The target is the bacterial regulatory protein RecX.

Target sequence: MEKSKSKDSKSFAAALRVLSRRDRSETELRQKLEQFGFSLSAIDTAIAKCREYNYLNDERYALERARSFMRSGRGVGVKIMFDLRRRGIDELTAQHAVEAAAAEFSPTQILHEQLNRRFPTFNYDTANAQERRRVVSFFQRRGFGLEAIFQVVKQNQLDH

Starting binder: MSERTRREYEELVRQLAEKTGFTEEDMREIFANSRRELAAFGPGDDDALLAAMRSLLRALNRR

Predicted complex (target, then binder):
């Protein structure tokens, strides 16, 4: 069997190697297999097998990625939605993942932890407008809502 | 934007600037960023923007 592997067998083996490194969306895996030069038919067969064996699952991918964003403070809400959509996750699956992650992780608690870690000397009452703006914009770019931002920054005081 | 909507927008900018300590220009830029985020899920909507501004002002008035 030195040279006679079918294109379908080679495509599926390549898919398994890609997935062994990390979880992927179906769109990401398809793009990788296309980059390797496999035919559309071989890719479709490999994808179908990966889905059948649960090696590929967009709902699982979306949820774990949303959780990762929240745990790291890298983003919440619309920031996660945008990232998932860019990865080929459909809107309903992405929305469901974001909602599930938000029910598991408190955005307000994450914001408070990130504020203390990244801006440890920040005090809203003594900061000038530029400092206030820098802090607010930092969290706004990560998808935090303005209500949560102002609630935390105006009420967050270091014990000292 | 209608004349009535513009007047409400400008009044909310003024009140939010007072409550947050930001300049009115800063408040306009902050909400310009929010408007861009809202457009990412659908067309921009003045009513959605005003609702977000009212909600924030209400939250800031609570003690």
């Amino acid at each position: 069997m030195e040279k006679s592997k079918s294109k379908d067998s080679k495509s599926f083996a390549a898919a398994l190697r890609v997935l062994s490194r990390r979880d992927r969306s179906e769109t990401e895996l398809r793009q990788k297999l296309e980059q390797f030069g496999f035919s559309l038919s071989a890719i479709d067969t490999a994808i179908a097998k990966c889905r059948e064996y649960n090696y590929l699952n967009d709902e699982r991918y979306a949820l774990e990625r949303a959780r990762s964003f929240m745990r790291s403070g890298r983003g919440v809400g619309v920031k996660i939605m945008f990232d998932l959509r860019r990865r080929g996750i459909d809107e309903l699956t992405a929305q469901h993942a974001v909602e599930a992650a938000a029910a598991e992780f408190s955005p307000t608690q994450i914001l408070h932890e990130q504020l203390n870690r990244r801006f440890p000397t920040f005090n809203y009452d003594t900061a000038n407008a530029q400092e206030r703006r820098r802090v607010v914009s930092f969290f706004q770019r990560r998808g935090f809502g303005l209500e949560a931002i102002f609630q935390v920054v105006k009420q967050n005081q270091l014990d000292h | 934007m209608s004349e009535r909507t513009r007047r409400e927008y400008e009044e909310l900018v003024r009140q939010l600037a007072e409550k947050t300590g930001f300049t009115e220009e800063d408040m306009r830029e902050i909400f310009a960023n929010s408007r861009r985020e809202l457009a990412a899920f659908g067309p921009g909507d003045d009513d959605a923007l005003l609702a977000a501004m009212r909600s924030l002002l209400r939250a800031l008035n609570r003690r």

Nothing here has been tested at the bench: every structure and every effect on binding is a computed prediction.

## Mutant 1: positions 29 and 30

Q: Does Glu29→Gln/Ile30→Lys improve or worsen binding?

A: It is predicted to worsen it. In the template, here the starting binder, both residues sit in helix 2. Glu29 forms a salt bridge with RecX Arg133, while Ile30 packs against RecX Leu146 and makes a backbone hydrogen bond to RecX Gln140. The mutant has no reliable pose, so either the lost negative charge or the new positive one could be responsible.

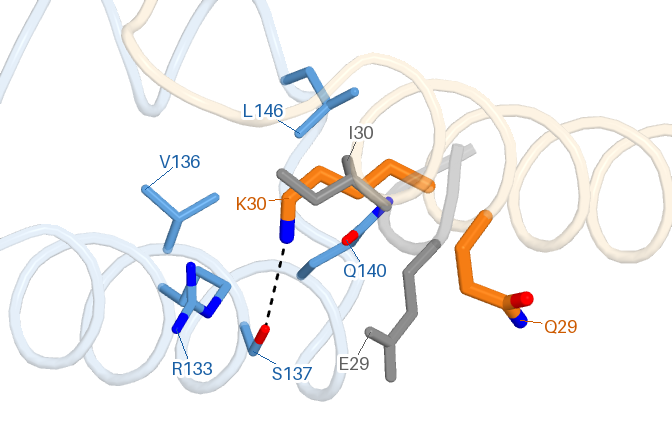
Ile30→Lys and Glu29→Gln near RecX Arg133, Gln140 and Leu146, with old side chains gray, new ones orange and target residues blue. These views use one predicted model apiece and draw its polar contacts as dashes; only those that persist from model to model count as bonds in the text.

## Mutant 2: positions 37 and 41

Q: Is Glu37→Arg/Phe41→Trp a stronger or weaker binder than the template?

A: Neither; it is modelled as about on par. Arg37, in helix 2, leaves RecX Val78 for Gln140 and Arg141. Trp41 also leaves Val78, keeps the target's Met81 and reaches its Arg85 and Glu91. The gains and losses may simply cancel, and the template stays.

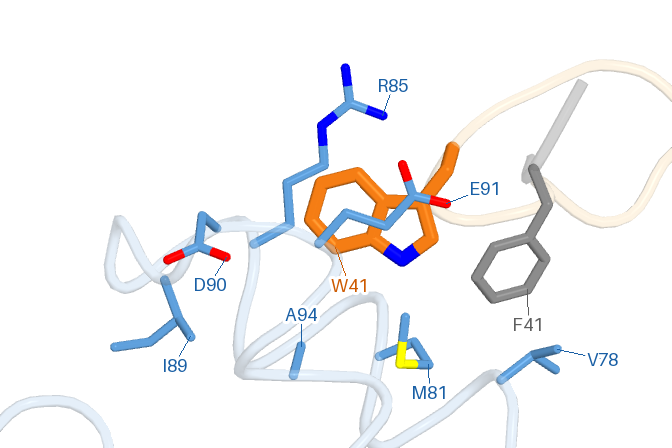
Phe41→Trp beside RecX Val78, Met81, Arg85 and Glu91.

## Mutant 3: positions 29 and 30

Q: Is it true that Glu29→Arg/Ile30→Val leaves binding unaffected?

A: No, binding is expected to drop, and the pose becomes uncertain. Arginine puts a positive charge where Glu29 pairs with RecX Arg133, and valine offers less hydrophobic surface to RecX Leu146. Either could hurt.

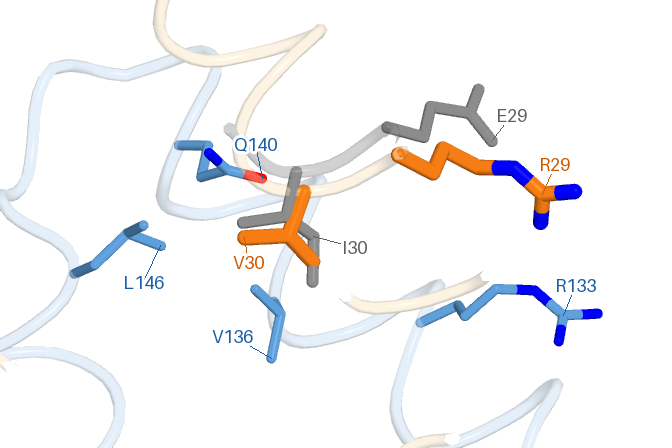
Ile30→Val and Glu29→Arg near RecX Arg133, Val136 and Leu146.

## Mutant 4: position 22

Q: Which better describes Phe22→Ala, a stronger binder or a weaker one?

A: A weaker one, by prediction. From the loop after helix 1, Phe22 rests against RecX Arg132, Val136 and Phe150. Alanine's lone methyl probably cannot cover that patch, and no dependable pose emerges.

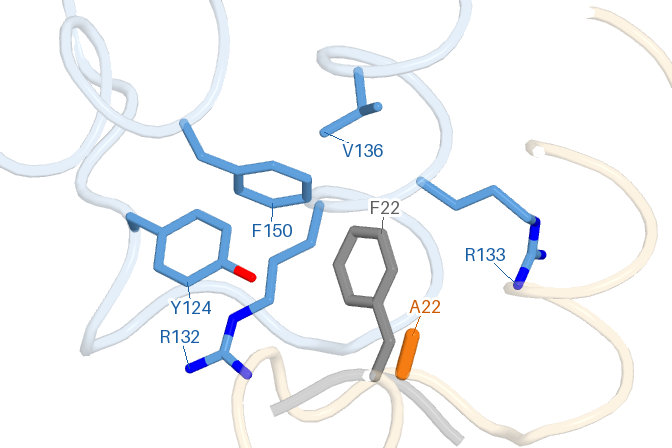
Phe22→Ala among RecX Arg132, Val136 and Phe150.

## Mutant 5: positions 34 and 60

Q: Is the binder improved by Ser34→Lys/Leu60→Trp?

A: It appears not; predicted binding worsens. In the template, Ser34 in helix 2 hydrogen-bonds to RecX Gln140, and Leu60 in helix 3 leans on RecX Lys154. Tryptophan may be too bulky there, but with two mutations and an unresolved pose, that is a guess.

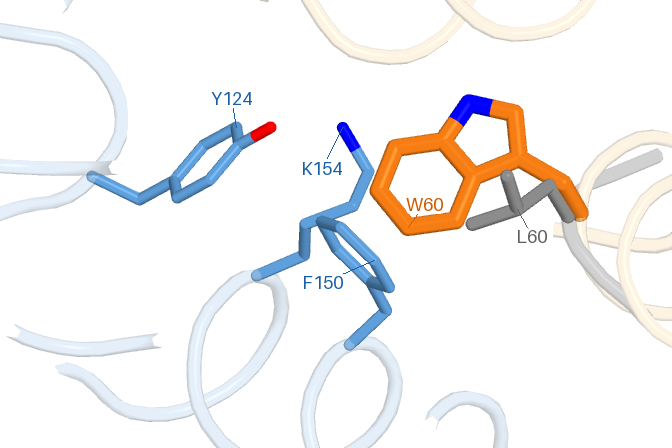
Leu60→Trp near RecX Phe150 and Lys154, with the mutant laid onto the template's pose.

## Mutant 6: positions 20 and 37

Q: Does Thr20→Arg/Glu37→Gln help or harm binding?

A: The prediction is that it harms it, leaving no convincing pose. Thr20, in helix 1, packs against RecX Phe150, and its backbone hydrogen-bonds to the target's Tyr124 and Arg132. A long, positive arginine may suit that spot poorly. Gln37 is a milder change to a residue that touches RecX Val78.

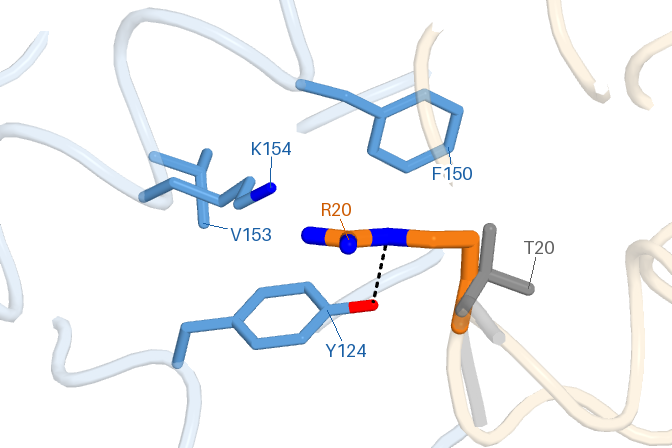
Thr20→Arg near RecX Tyr124, Phe150 and Lys154.

## Mutant 7: position 33

Q: Does Asn33→Tyr make a stronger or weaker binder?

A: Stronger, in the model. Asn33, in helix 2, only grazes RecX Gln140, whereas tyrosine lies against both Gln140 and Arg141. An aromatic ring offers a broad face to such long side chains, which likely explains the gain. The binder's Ala40 also meets RecX Phe82. This mutant becomes the template.

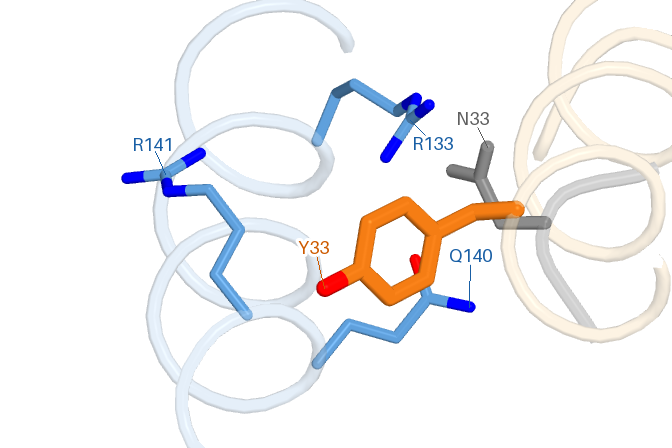
Asn33→Tyr beside RecX Gln140 and Arg141.

## Mutant 8: positions 30 and 56

Q: Would Ile30→Val/Leu56→Lys leave binding as it is?

A: No, predicted binding falls sharply, and the binder cannot be placed with confidence. In the template, Ile30 contacts RecX Arg133, Val136 and Leu146, while Leu56 in helix 3 covers RecX Leu146, Glu147 and Phe150. Shrinking one and charging the other plausibly undermines a shared hydrophobic patch.

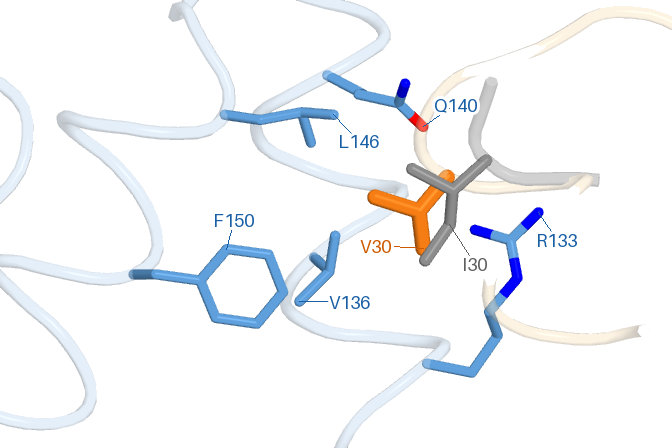
Ile30→Val near RecX Val136, Leu146 and Phe150, with the mutant laid onto the template's pose.

## Mutant 9: positions 21 and 29

Q: Is Gly21→Glu/Glu29→Trp better described as a stronger binder or a weaker one?

A: It is computed to be far weaker, with no trustworthy pose. Gly21 hardly meets RecX Arg132, but glycine can adopt loop conformations that strain other residues. Trp29 gives up the salt bridge to RecX Arg133. The two effects cannot be separated.

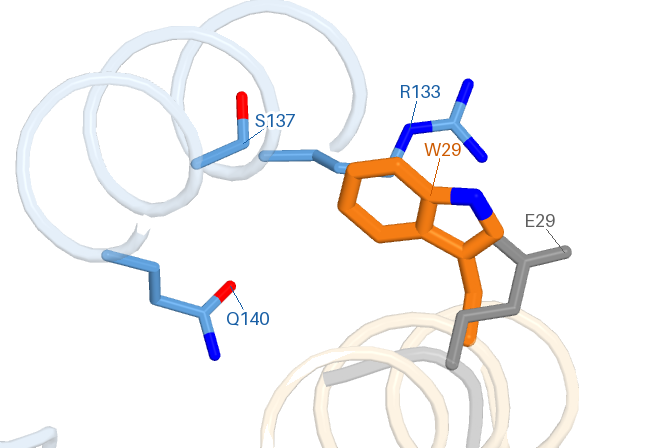
Glu29→Trp near RecX Arg133, Ser137 and Gln140.

## Mutant 10: positions 30 and 34

Q: Does Ile30→Leu/Ser34→Glu improve the binder?

A: It appears so, in the prediction. Leu30 loses contact with RecX Arg133 but keeps Val136, Leu146 and the backbone bond to Gln140. Glu34 trades serine's bond to RecX Gln140 for one to the backbone of Leu146, and packs against that residue too. The binder's Tyr33 gains a hydrogen bond to RecX Lys79. Neither mutation can take sole credit, and both enter the template.

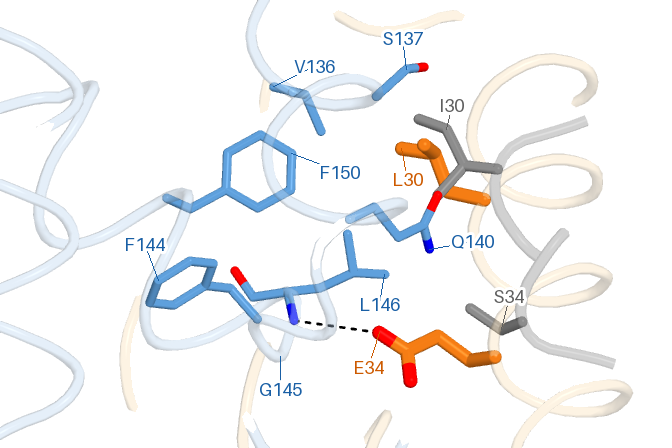
Ile30→Leu and Ser34→Glu near RecX Val136, Gln140 and Leu146.

## Mutant 11: position 60

Q: Does Leu60→Asp improve or worsen binding?

A: It is predicted to worsen it greatly. Asp60 forms a salt bridge with RecX Lys154, as does no earlier residue here, and the binder's Lys19 gains a backbone bond to that lysine, while Tyr33 loses its bond to RecX Lys79. An exposed ion pair apparently cannot repay the loss of leucine's nonpolar packing.

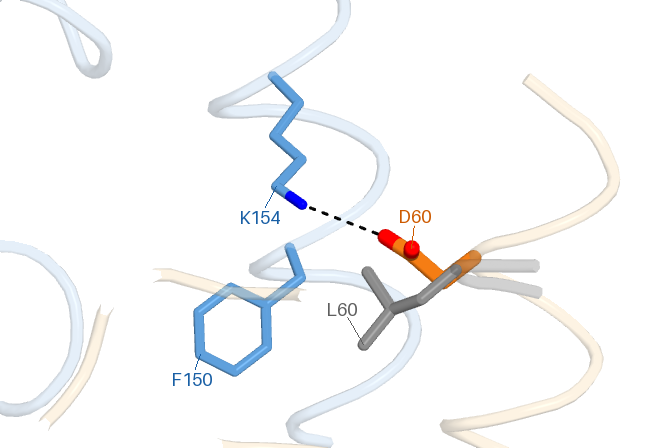
Leu60→Asp beside RecX Phe150 and Lys154.

## Mutant 12: positions 30 and 34

Q: Is Leu30→Lys/Glu34→His stronger or weaker than the template?

A: Weaker, as modelled. Lys30 keeps leucine's contacts and adds a hydrogen bond to RecX Ser137, but brings a charge to a hydrophobic site, which may be costly. His34 lets go of RecX Leu146 and only brushes Gln140. The bond from Tyr33 to RecX Lys79 also disappears.

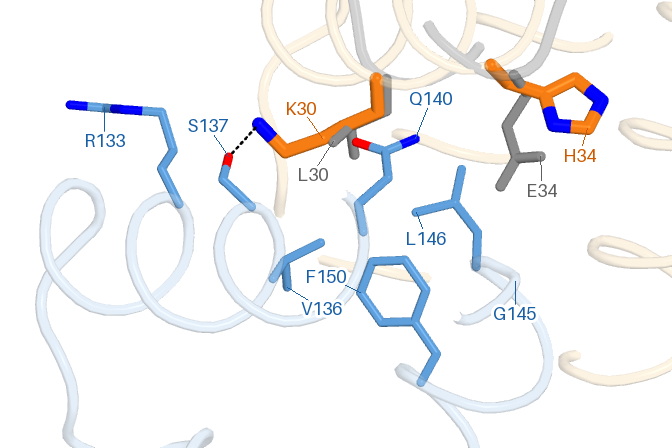
Leu30→Lys and Glu34→His near RecX Val136, Ser137, Gln140 and Leu146.

## Mutant 13: positions 37 and 40

Q: Is it true that Glu37→Gln/Ala40→Glu leaves binding unaffected?

A: Yes, the prediction is essentially unchanged, and the template stays. Both helix 2 positions are peripheral here: Gln37, like the glutamate before it, barely reaches RecX Val78, and Glu40 skims RecX Phe82. This suggests that Thr20→Arg was the larger problem in mutant 6.

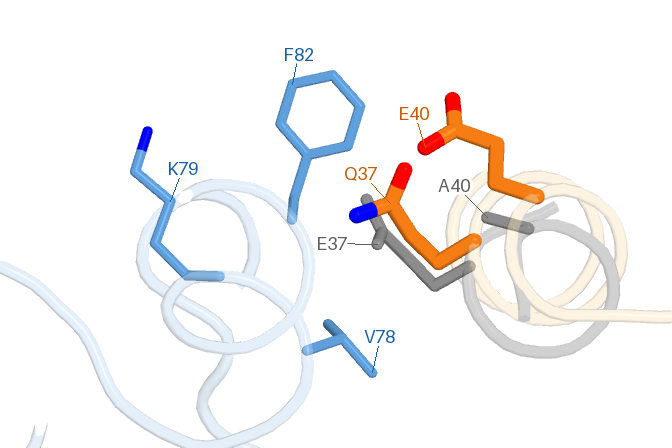
Glu37→Gln and Ala40→Glu near RecX Val78, Lys79 and Phe82.

## Mutant 14: position 55

Q: Which describes Ser55→Ile, a stronger binder or a weaker one?

A: A much weaker one, by prediction. Ser55, in helix 3, hydrogen-bonds to RecX Glu147. Isoleucine has no hydroxyl to offer and scarcely touches it. New contacts from Leu30 to RecX Phe150 and from Glu34 to RecX Gln140 do not compensate, so the small polar partner seems important.

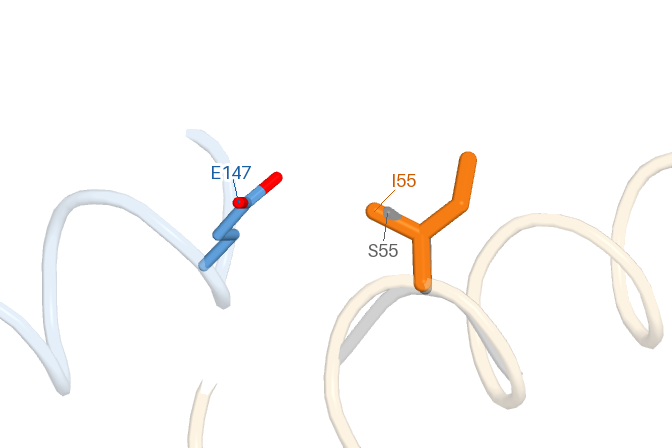
Ser55→Ile beside RecX Glu147, with the template laid onto the mutant's pose.

## Mutant 15: positions 20 and 40

Q: Is the binder improved by Thr20→Val/Ala40→Met?

A: It appears not; predicted binding hardly changes. Valine has threonine's shape and keeps both the packing on RecX Phe150 and the backbone bond to RecX Tyr124, so the hydroxyl looks dispensable. Met40 reaches RecX Phe82 without net benefit, and the template stays.

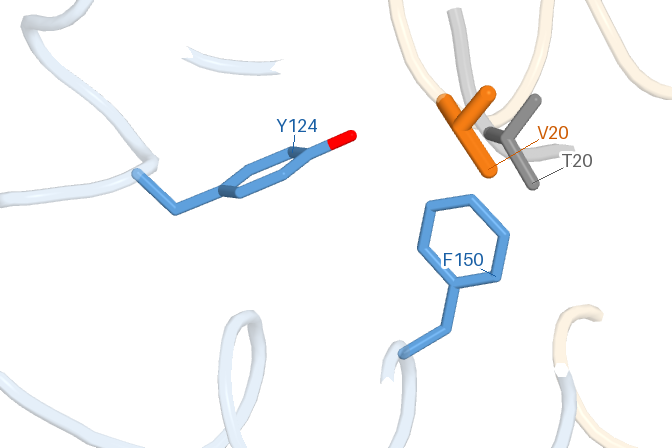
Thr20→Val beside RecX Tyr124 and Phe150.

## Mutant 16: positions 26 and 33

Q: Does Asp26→Tyr/Tyr33→Phe improve or worsen binding?

A: Neither; it looks neutral in the model and is not kept. In helix 2, Tyr26 replaces the salt bridge to RecX Arg133 with hydrogen bonds to that residue's backbone and to RecX Ser137. Phe33 loses the bond to RecX Lys79 but still lies against Gln140 and Arg141, suggesting that the ring matters more than its hydroxyl.

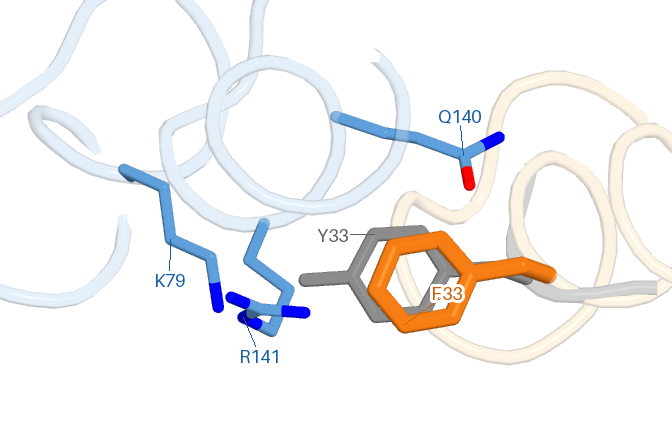
Tyr33→Phe near RecX Lys79, Gln140 and Arg141.

## Mutant 17: positions 22 and 34

Q: Is Phe22→Leu/Glu34→Lys a stronger or weaker binder than the template?

A: It is predicted to be stronger. Leu22 keeps RecX Arg132, Arg133 and Phe150 but loses Tyr124 and Val136. Lys34 leaves RecX Leu146 and only just reaches Gln140, while Leu30 loses RecX Leu146 and Tyr33 loses RecX Lys79. Farther along helix 2, Ala40 and Phe41 both engage RecX Arg85. These contacts do not clearly explain the gain. Both mutations are kept, and the tolerance of Lys34 casts more suspicion on Leu60→Trp in mutant 5.

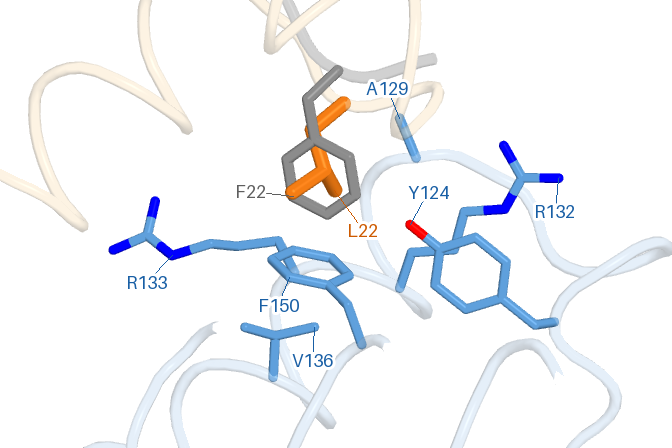
Phe22→Leu among RecX Arg132, Arg133, Val136 and Phe150.

## What RecX wants from a binder

Mutant 17 is the best design overall, carrying Phe22→Leu/Ile30→Leu/Asn33→Tyr/Ser34→Lys. It has a confidently modelled interface and is predicted to bind far better than the starting binder.

Final binder: MSERTRREYEELVRQLAEKTGLTEEDMRELFAYKRRELAAFGPGDDDALLAAMRSLLRALNRR

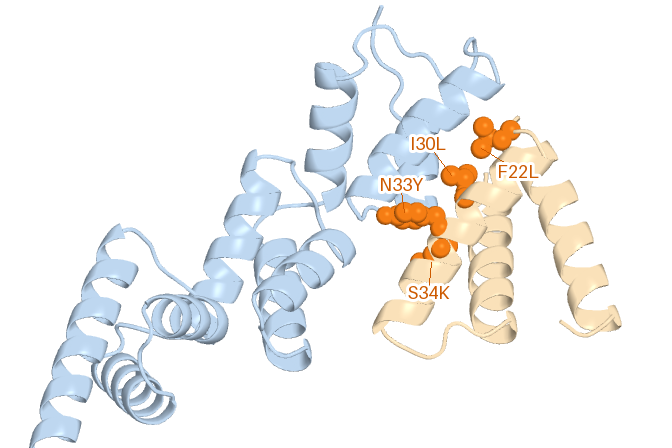
The final complex, with RecX pale blue, the binder pale orange and side chains that differ from the start as orange spheres.

The predictions favor nonpolar cover for RecX Val136, Leu146, Phe150 and the stem of Lys154, supplied by binder positions 22, 30, 31, 56 and 60. Leucine serves at 22, 30, 56 and 60, and phenylalanine at 31. Alanine at 22 and aspartate at 60 are disfavored. So are mutants with valine or lysine at 30, lysine at 56 or tryptophan at 60, though each of those comes with a second mutation.

Around that patch, the predictions favor an aromatic ring at 33 against RecX Gln140 and Arg141, serine rather than isoleucine at 55 facing RecX Glu147, and compact threonine or valine rather than arginine at 20. Glu29 is worth keeping near RecX Arg133, since every pair of mutations that replaces it fares worse, although in the final design it only packs there.

At the other end, position 41 accepts phenylalanine or tryptophan against RecX Met81 and Arg85. Positions 26, 37 and 40 look tolerant, and 34 can carry either charge. The thing to avoid, by these predictions, is giving up central hydrophobic packing for an extra salt bridge or hydrogen bond.